User: Which surface does this nanobody cover on its target, a flagellar protein from an unclassified Ammoniphilus?

Target sequence: MSLSNCPECGKLYVRTRIDMCPDCVKKIEEDIAKCTSYLKSNPKSTIQDVSEATGLSVKRITKFILKKRIVLEDYPNLDYPCDRCGTLIRNNRVCVDCYQNINSLVQTFKNKNRIIK

Starting nanobody: QVQLVESGGGLVQAGGSLTLSCVASGRTYLIFAMGWFRQAPGKEREFVAAINWVGGFPNYADSVKGRFTISRDDAKNTVYLQMNSLKPEETAVYYCAANVSPGPPRSEEDYNYWGQGTQVTVSS

Predicted starting complex, target first:
Amino acid sequence: MSLSNCPECGKLYVRTRIDMCPDCVKKIEEDIAKCTSYLKSNPKSTIQDVSEATGLSVKRITKFILKKRIVLEDYPNLDYPCDRCGTLIRNNRVCVDCYQNINSLVQTFKNKNRIIK
Amino acid sequence: QVQLVESGGGLVQAGGSLTLSCVASGRTYLIFAMGWFRQAPGKEREFVAAINWVGGFPNYADSVKGRFTISRDDAKNTVYLQMNSLKPEETAVYYCAANVSPGPPRSEEDYNYWGQGTQVTVSS
Repeated sequence: MSLSNCPECGKLYVRTRIDMCPDCVKKIEEDIAKCTSYLKSNPKSTIQDVSEATGLSVKRITKFILKKRIVLEDYPNLDYPCDRCGTLIRNNRVCVDCYQNINSLVQTFKNKNRIIK
Repeated sequence: QVQLVESGGGLVQAGGSLTLSCVASGRTYLIFAMGWFRQAPGKEREFVAAINWVGGFPNYADSVKGRFTISRDDAKNTVYLQMNSLKPEETAVYYCAANVSPGPPRSEEDYNYWGQGTQVTVSS
């Protein structure tokens, strides 16, 4: 028997193959169904539109998209926010500008290390 | 449509610590970011810290980096600002703000909803 805290709600549960408690699994499946049901009828909706219609947070809907539970192929306006700056994107966790900023900082540190030695 | 209520302000000695809280209510599912601004007497309101609601990534003004920490509790729709090593020049009214539009919130014009403010006074 392995007791763990559910990463979604914090409750202790007996850990099996699933990394969250059964109540949270049911809630997630219900929430995904709300999103997909709405999107089937409203395929041009933005993430804000889905959030408003379902009462689900943009963060929660984004998580469903990133875990491939909502597939963006059929939904041309269902962009989700960049993890770092919040600009709407359709792939990866960060936008191009944030990615380039990270790479530029890494290259600067590498150049400094070569010069300093 | 989003209401913000700050708490935790007060009087503190220089070098001391305070934690501010901001509770969001109403249509909180629309929030993209929450943050803190401050306004000292006779000065313009200035950015202090923000946290992106999706990624949880914090951003800080240069003047507070290393001393202030912003965090959040999603279940309570609450953001916290832990302020350590406070200086007298940080005496100000601190305002909680929320952004319900996508994109980077870089200035006060990017925030849609504001709290009433909480006074922080740092004495010498």

Reply: It covers a helical patch around the target's Q48, S51, E52 and V58, and the strand-and-loop stretch from P81 to L88. All structures and effects here are computed, not measured. Numbering runs sequentially along each chain, without an antibody scheme.

User: The binder's L30 in CDR1 grazes target Q48 and S51. In CDR3, S101 grazes Q48 and P102 rests on L88. Does L30Q/S101R/P102L strengthen or weaken the predicted complex?

Reply: It weakens it, and the variant has no reliable pose. Losing the rigid proline may unsettle CDR3, but any of the mutations could be responsible.

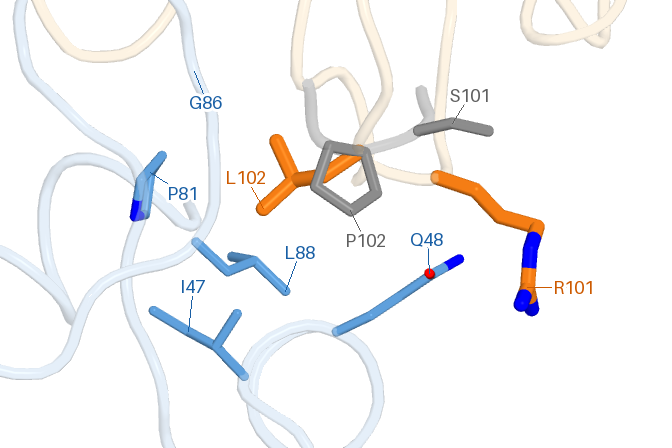
P102L and S101R near target Q48 and L88, with old side chains gray, new ones orange and target residues blue. The close-ups each come from a single predicted structure, whose polar contacts are dashed; the description keeps to bonds found in a majority of the models.

User: Beside that proline, the binder's G103 makes a backbone-to-backbone hydrogen bond with target G86. Does P102S/G103T improve predicted binding?

Reply: No, it makes it worse, and the placement is uncertain. This turn may need proline's stiffness, glycine's freedom to bend, or both.

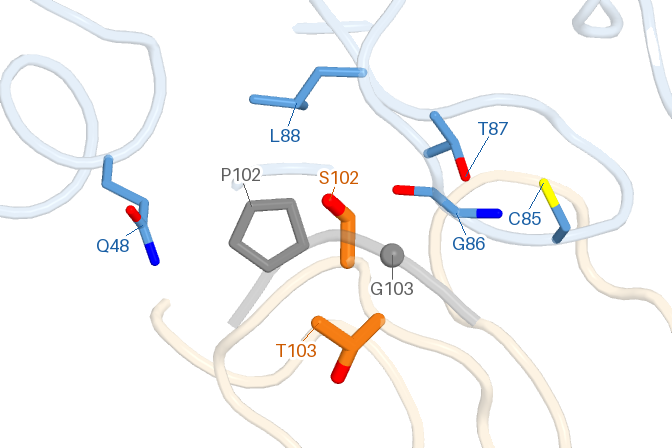
P102S and G103T overlaid on the parent pose, near target G86 and L88.

User: Binder R27 forms a salt bridge with target E52. Y29 lies against target S51, G55 and S57, its backbone bonding to S51 and V58, and V100's backbone bonds to Q48. Which way does predicted binding move with R27Y/Y29E/V100I?

Reply: Downward, with no dependable pose. Removing a positive charge and adding a negative one near E52 is a plausible cause.

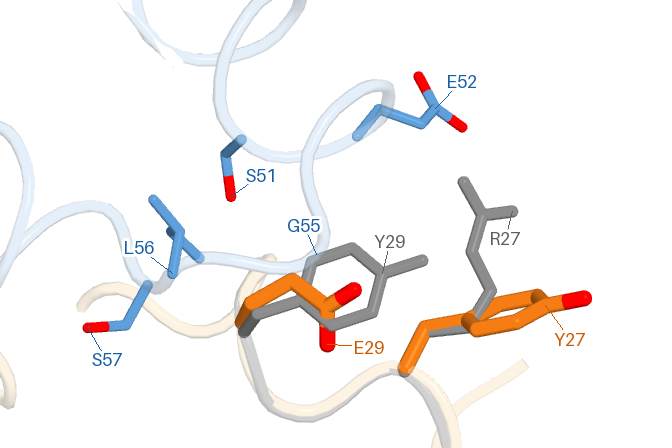
Y29E and R27Y overlaid on the parent pose, near target S51 and E52.

User: In CDR2, binder F57 leans on target R84, which N59 only brushes. Changing those along with the tyrosine on S51, is Y29N/F57L/N59P a gain, a loss or no change?

Reply: A predicted loss, without a trustworthy pose. Leucine lacks a flat face for the arginine, and proline could distort the loop, but the effects cannot be separated.

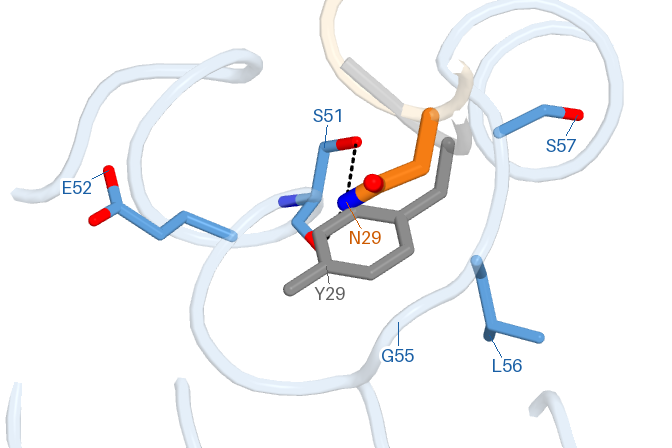
Y29N near target S51, G55 and S57.

User: Binder P104 in CDR3 has only slight contact with target C85 and T87. Would the P104V variant lose its grip?

Reply: No, its grip is predicted to tighten greatly, and it becomes the parent sequence. V104 makes a backbone-to-backbone hydrogen bond with C85, and binder N52 gains hydrogen bonds to the backbones of target C82 and D83. Valine has the backbone NH that proline lacks, which may help seat the loop here.

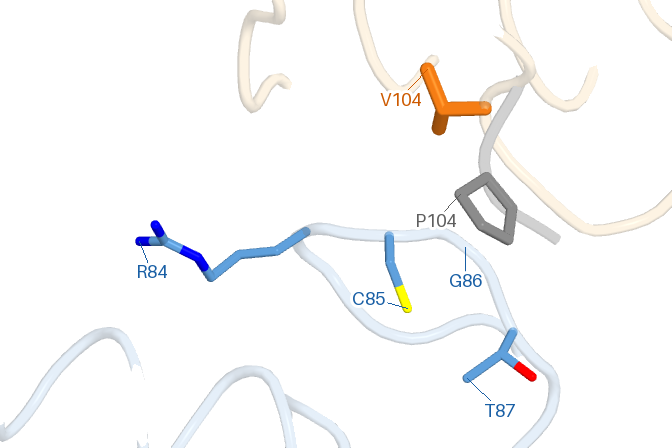
P104V near target C85 and T87.

User: Does R27V/F57Y, at the binder's salt bridge to E52 and its ring on R84, strengthen or weaken the complex?

Reply: It weakens the modelled complex severely, leaving no clear pose. Valine cannot pair with E52, and tyrosine's hydroxyl may add a cost of its own.

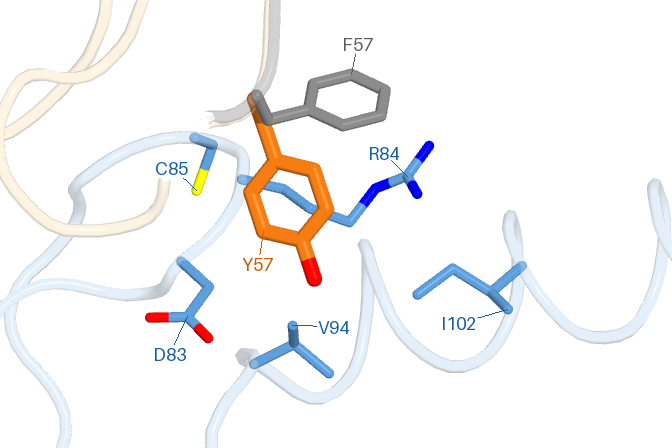
F57Y overlaid on the parent pose, near target D83 and R84.

User: The binder's G55 in CDR2 just reaches target D83, while Y29 sits on S51 and V100 bonds to Q48. Does Y29W/G55K/V100I improve binding?

Reply: No, predicted binding is much worse and the pose is unresolved. Every replacement is larger, so crowding is possible.

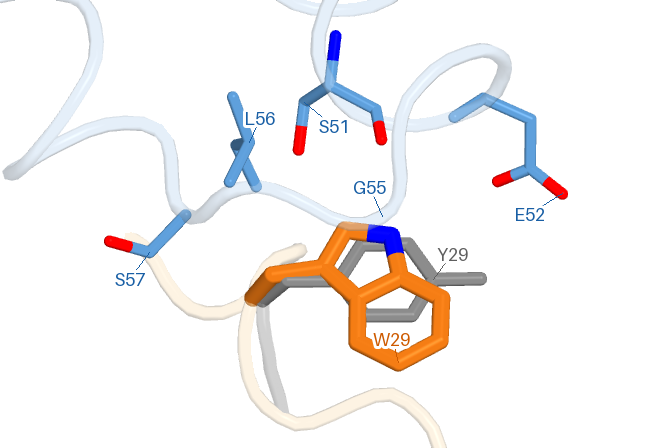
Y29W overlaid on the parent pose, near target S51, G55 and S57.

User: Which direction does binding move with G55S alone, at that glycine beside target D83?

Reply: Sharply downward in the prediction. No reliable pose emerges, so contacts cannot explain why such a small addition costs so much in this parent sequence.

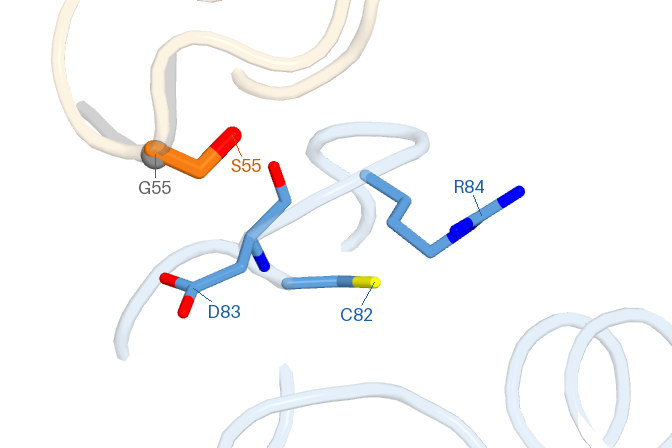
G55S overlaid on the parent pose, near target C82, D83 and R84.

User: Binder Y29 lies on target S51, P58 in CDR2 has no lasting contact, and V104 bonds to C85. Gain, loss or no change from Y29N/P58T/V104P?

Reply: A predicted gain, making this the parent sequence. N29 keeps the backbone bonds and the packing on target G55 and S57, and adds hydrogen bonds to the side chain and backbone of S51. Binder L30 now packs on S51 too. T58 makes no steady contact, and P104 rests on C85 without the hydrogen bond. The bonds from binder N52 to D83 and V100 to Q48 also go. The polar fit at S51 may outweigh those losses, though this variant cannot isolate it.

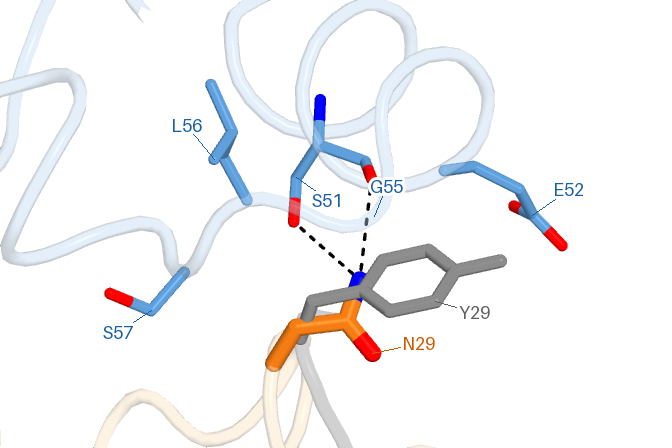
Y29N near target S51, G55 and S57.

User: Binder L30 now lies against target S51 and E52, and F57 against R84. Would L30I/F57W loosen the grip?

Reply: Yes, it is expected to loosen greatly. I30 hardly reaches either residue, W57 still lies on R84, and binder N52 loses its bond to C82. Isoleucine's early branching may fit the helix poorly, or the larger ring may displace CDR2.

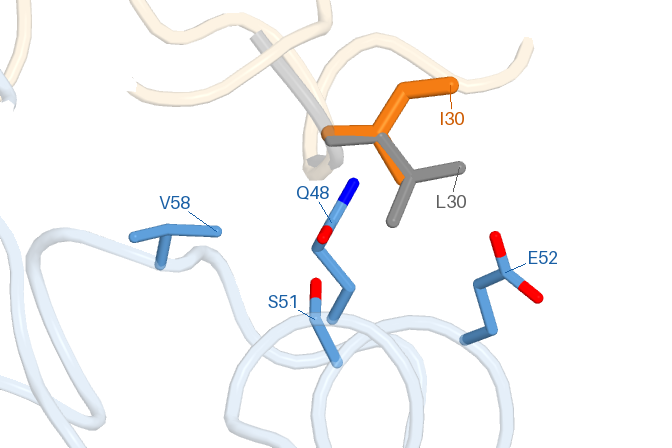
L30I near target S51 and E52.

User: Binder V54 nestles among target V58, K59, T62 and P81, binder G55 grazes D83, and R106 in CDR3 has no stable partner. Does V54L/G55S/R106T strengthen or weaken the complex?

Reply: It greatly weakens the predicted complex, with no settled pose. Leucine may overfill valine's niche, but the other mutations could contribute.

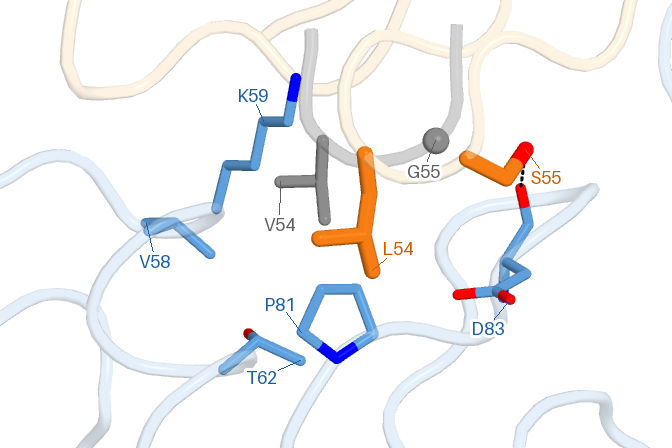
V54L and G55S near target V58, K59, T62, P81 and D83.

User: Binder P105 skims target C85, next to the unpartnered R106. Does P105L/R106F improve binding?

Reply: No, it is predicted to be far worse, and no convincing pose appears. Since these residues contribute little contact, a change in CDR3's shape is one possible reason.

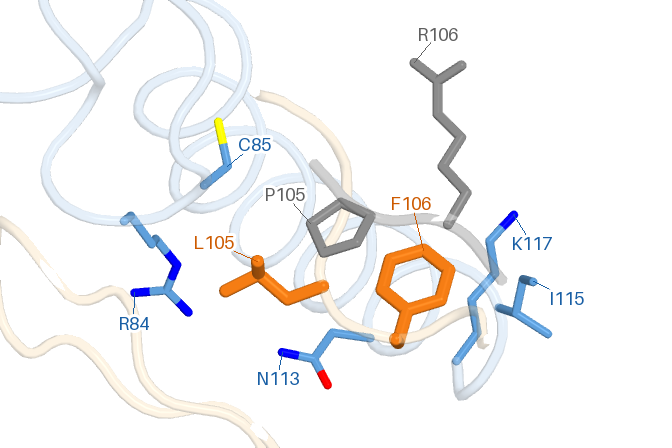
P105L and R106F near target R84 and C85.

User: With binder F57 on target R84 and P104 on C85, which way does F57Y/P104W move binding?

Reply: Steeply downward in the prediction. Y57 packs on D83 as well as R84, and W104 rests on C85, so the contacts do not explain the drop. Tryptophan does not recover valine's hydrogen bond, suggesting that a backbone NH alone is not enough.

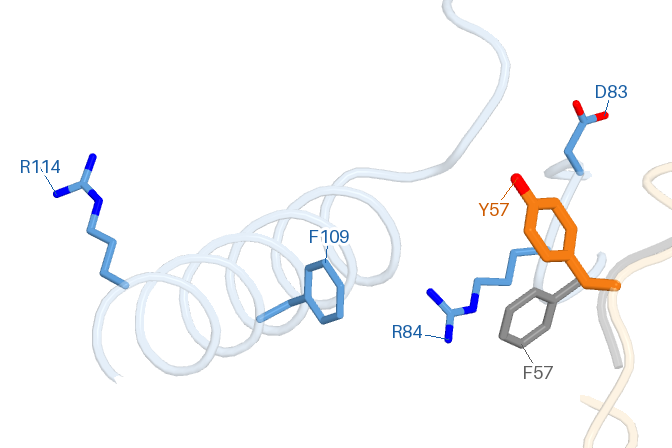
F57Y near target D83 and R84.

User: Binder G55 still only brushes target D83, and R106 has no regular contact. Gain, loss or no change from G55S/R106K?

Reply: A predicted gain, and both mutations enter the parent sequence. S55 packs on D83 and hydrogen-bonds to its backbone, and binder N52 regains its own bond there. K106 has no steady contact. Serine looks useful here, yet it hurt alone in an earlier parent and appeared in the losing V54L/G55S/R106T. Its value probably depends on the surrounding sequence, possibly including K106.

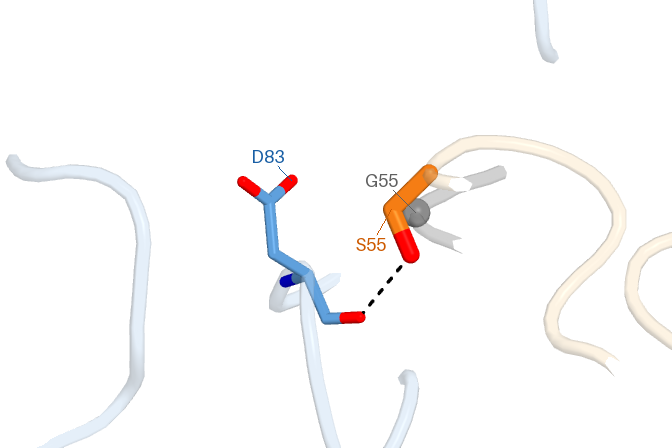
G55S beside target D83.

User: Binder R27 packs and pairs with target E52, L30 lies on S51 and E52, and G103 bonds to G86. Would R27Y/L30M/G103R lose its grip?

Reply: Yes, the modelled grip loosens drastically, with no credible pose. Losing the salt bridge and crowding the glycine turn are both plausible causes.

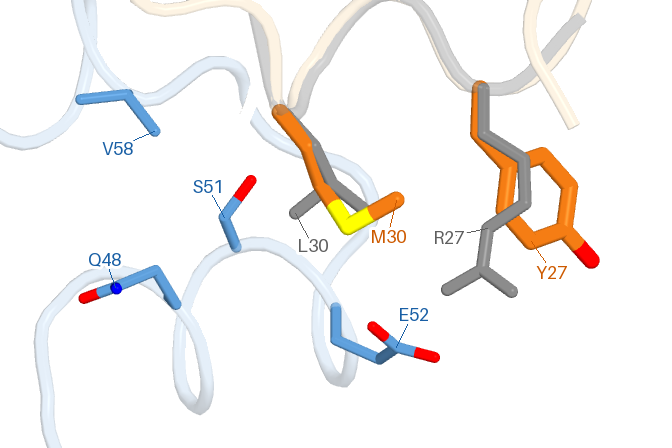
L30M and R27Y overlaid on the parent pose, near target S51 and E52.

User: Binder N29 hydrogen-bonds to target S51 and V58 and packs on target G55 and S57. Does N29Y strengthen or weaken the complex?

Reply: It weakens the predicted complex. Tyrosine keeps its backbone bonds and packs on S51, G55 and S57, and binder V100 regains its bond to Q48, but asparagine's side-chain bonds to S51 disappear. This single mutation suggests that hydrogen bonding suits the spot better than aromatic packing.

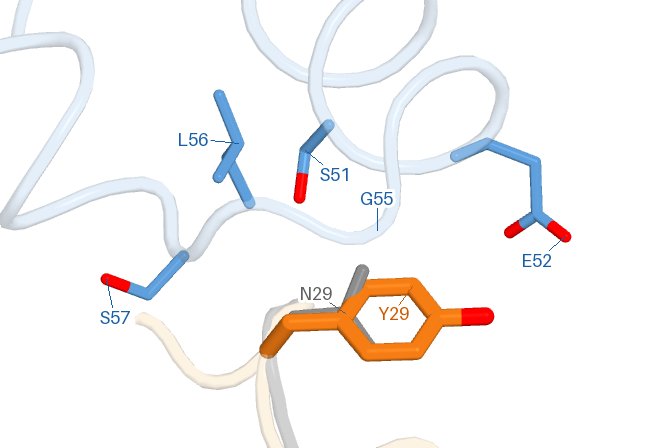
N29Y near target S51, G55 and S57.

User: Which design comes out best overall?

Reply: The one carrying Y29N/G55S/P58T/R106K, with proline back at 104. It is predicted to bind far better than the start, with a confidently modelled interface.

Final nanobody: QVQLVESGGGLVQAGGSLTLSCVASGRTNLIFAMGWFRQAPGKEREFVAAINWVSGFTNYADSVKGRFTISRDDAKNTVYLQMNSLKPEETAVYYCAANVSPGPPKSEEDYNYWGQGTQVTVSS

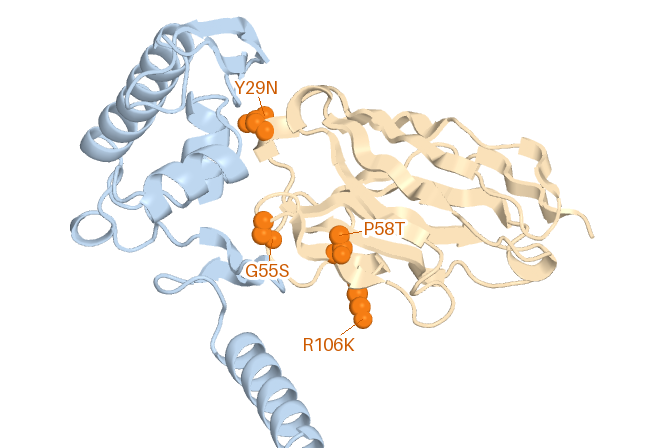
The whole final complex, with the target pale blue, the binder pale orange and side chains that differ from the start as orange spheres.

User: What does this target want from a binder?

Reply: On the helical patch, the predictions favor a positive charge at binder position 27 for target E52, a small hydrogen-bonding asparagine at 29 for S51, and leucine at 30. Binder F32 and a compact V54 cover target V58 and P81, while framework D74 pairs with K59. F32 and D74 are never varied, so their role rests on contacts alone.

Along target C82 to L88, the predictions favor hydrogen bonds to the backbone, from binder N52, G103 and, in a suitable background, S55. They also favor phenylalanine at 57 against R84 and proline at 102 against L88. Valine at 104 helps the starting sequence, although the best design does without it.

They disfavor removing R27, replacing F57, enlarging V54 and disturbing P102, G103 or P105. Those warnings come from combined mutations, so each is tentative.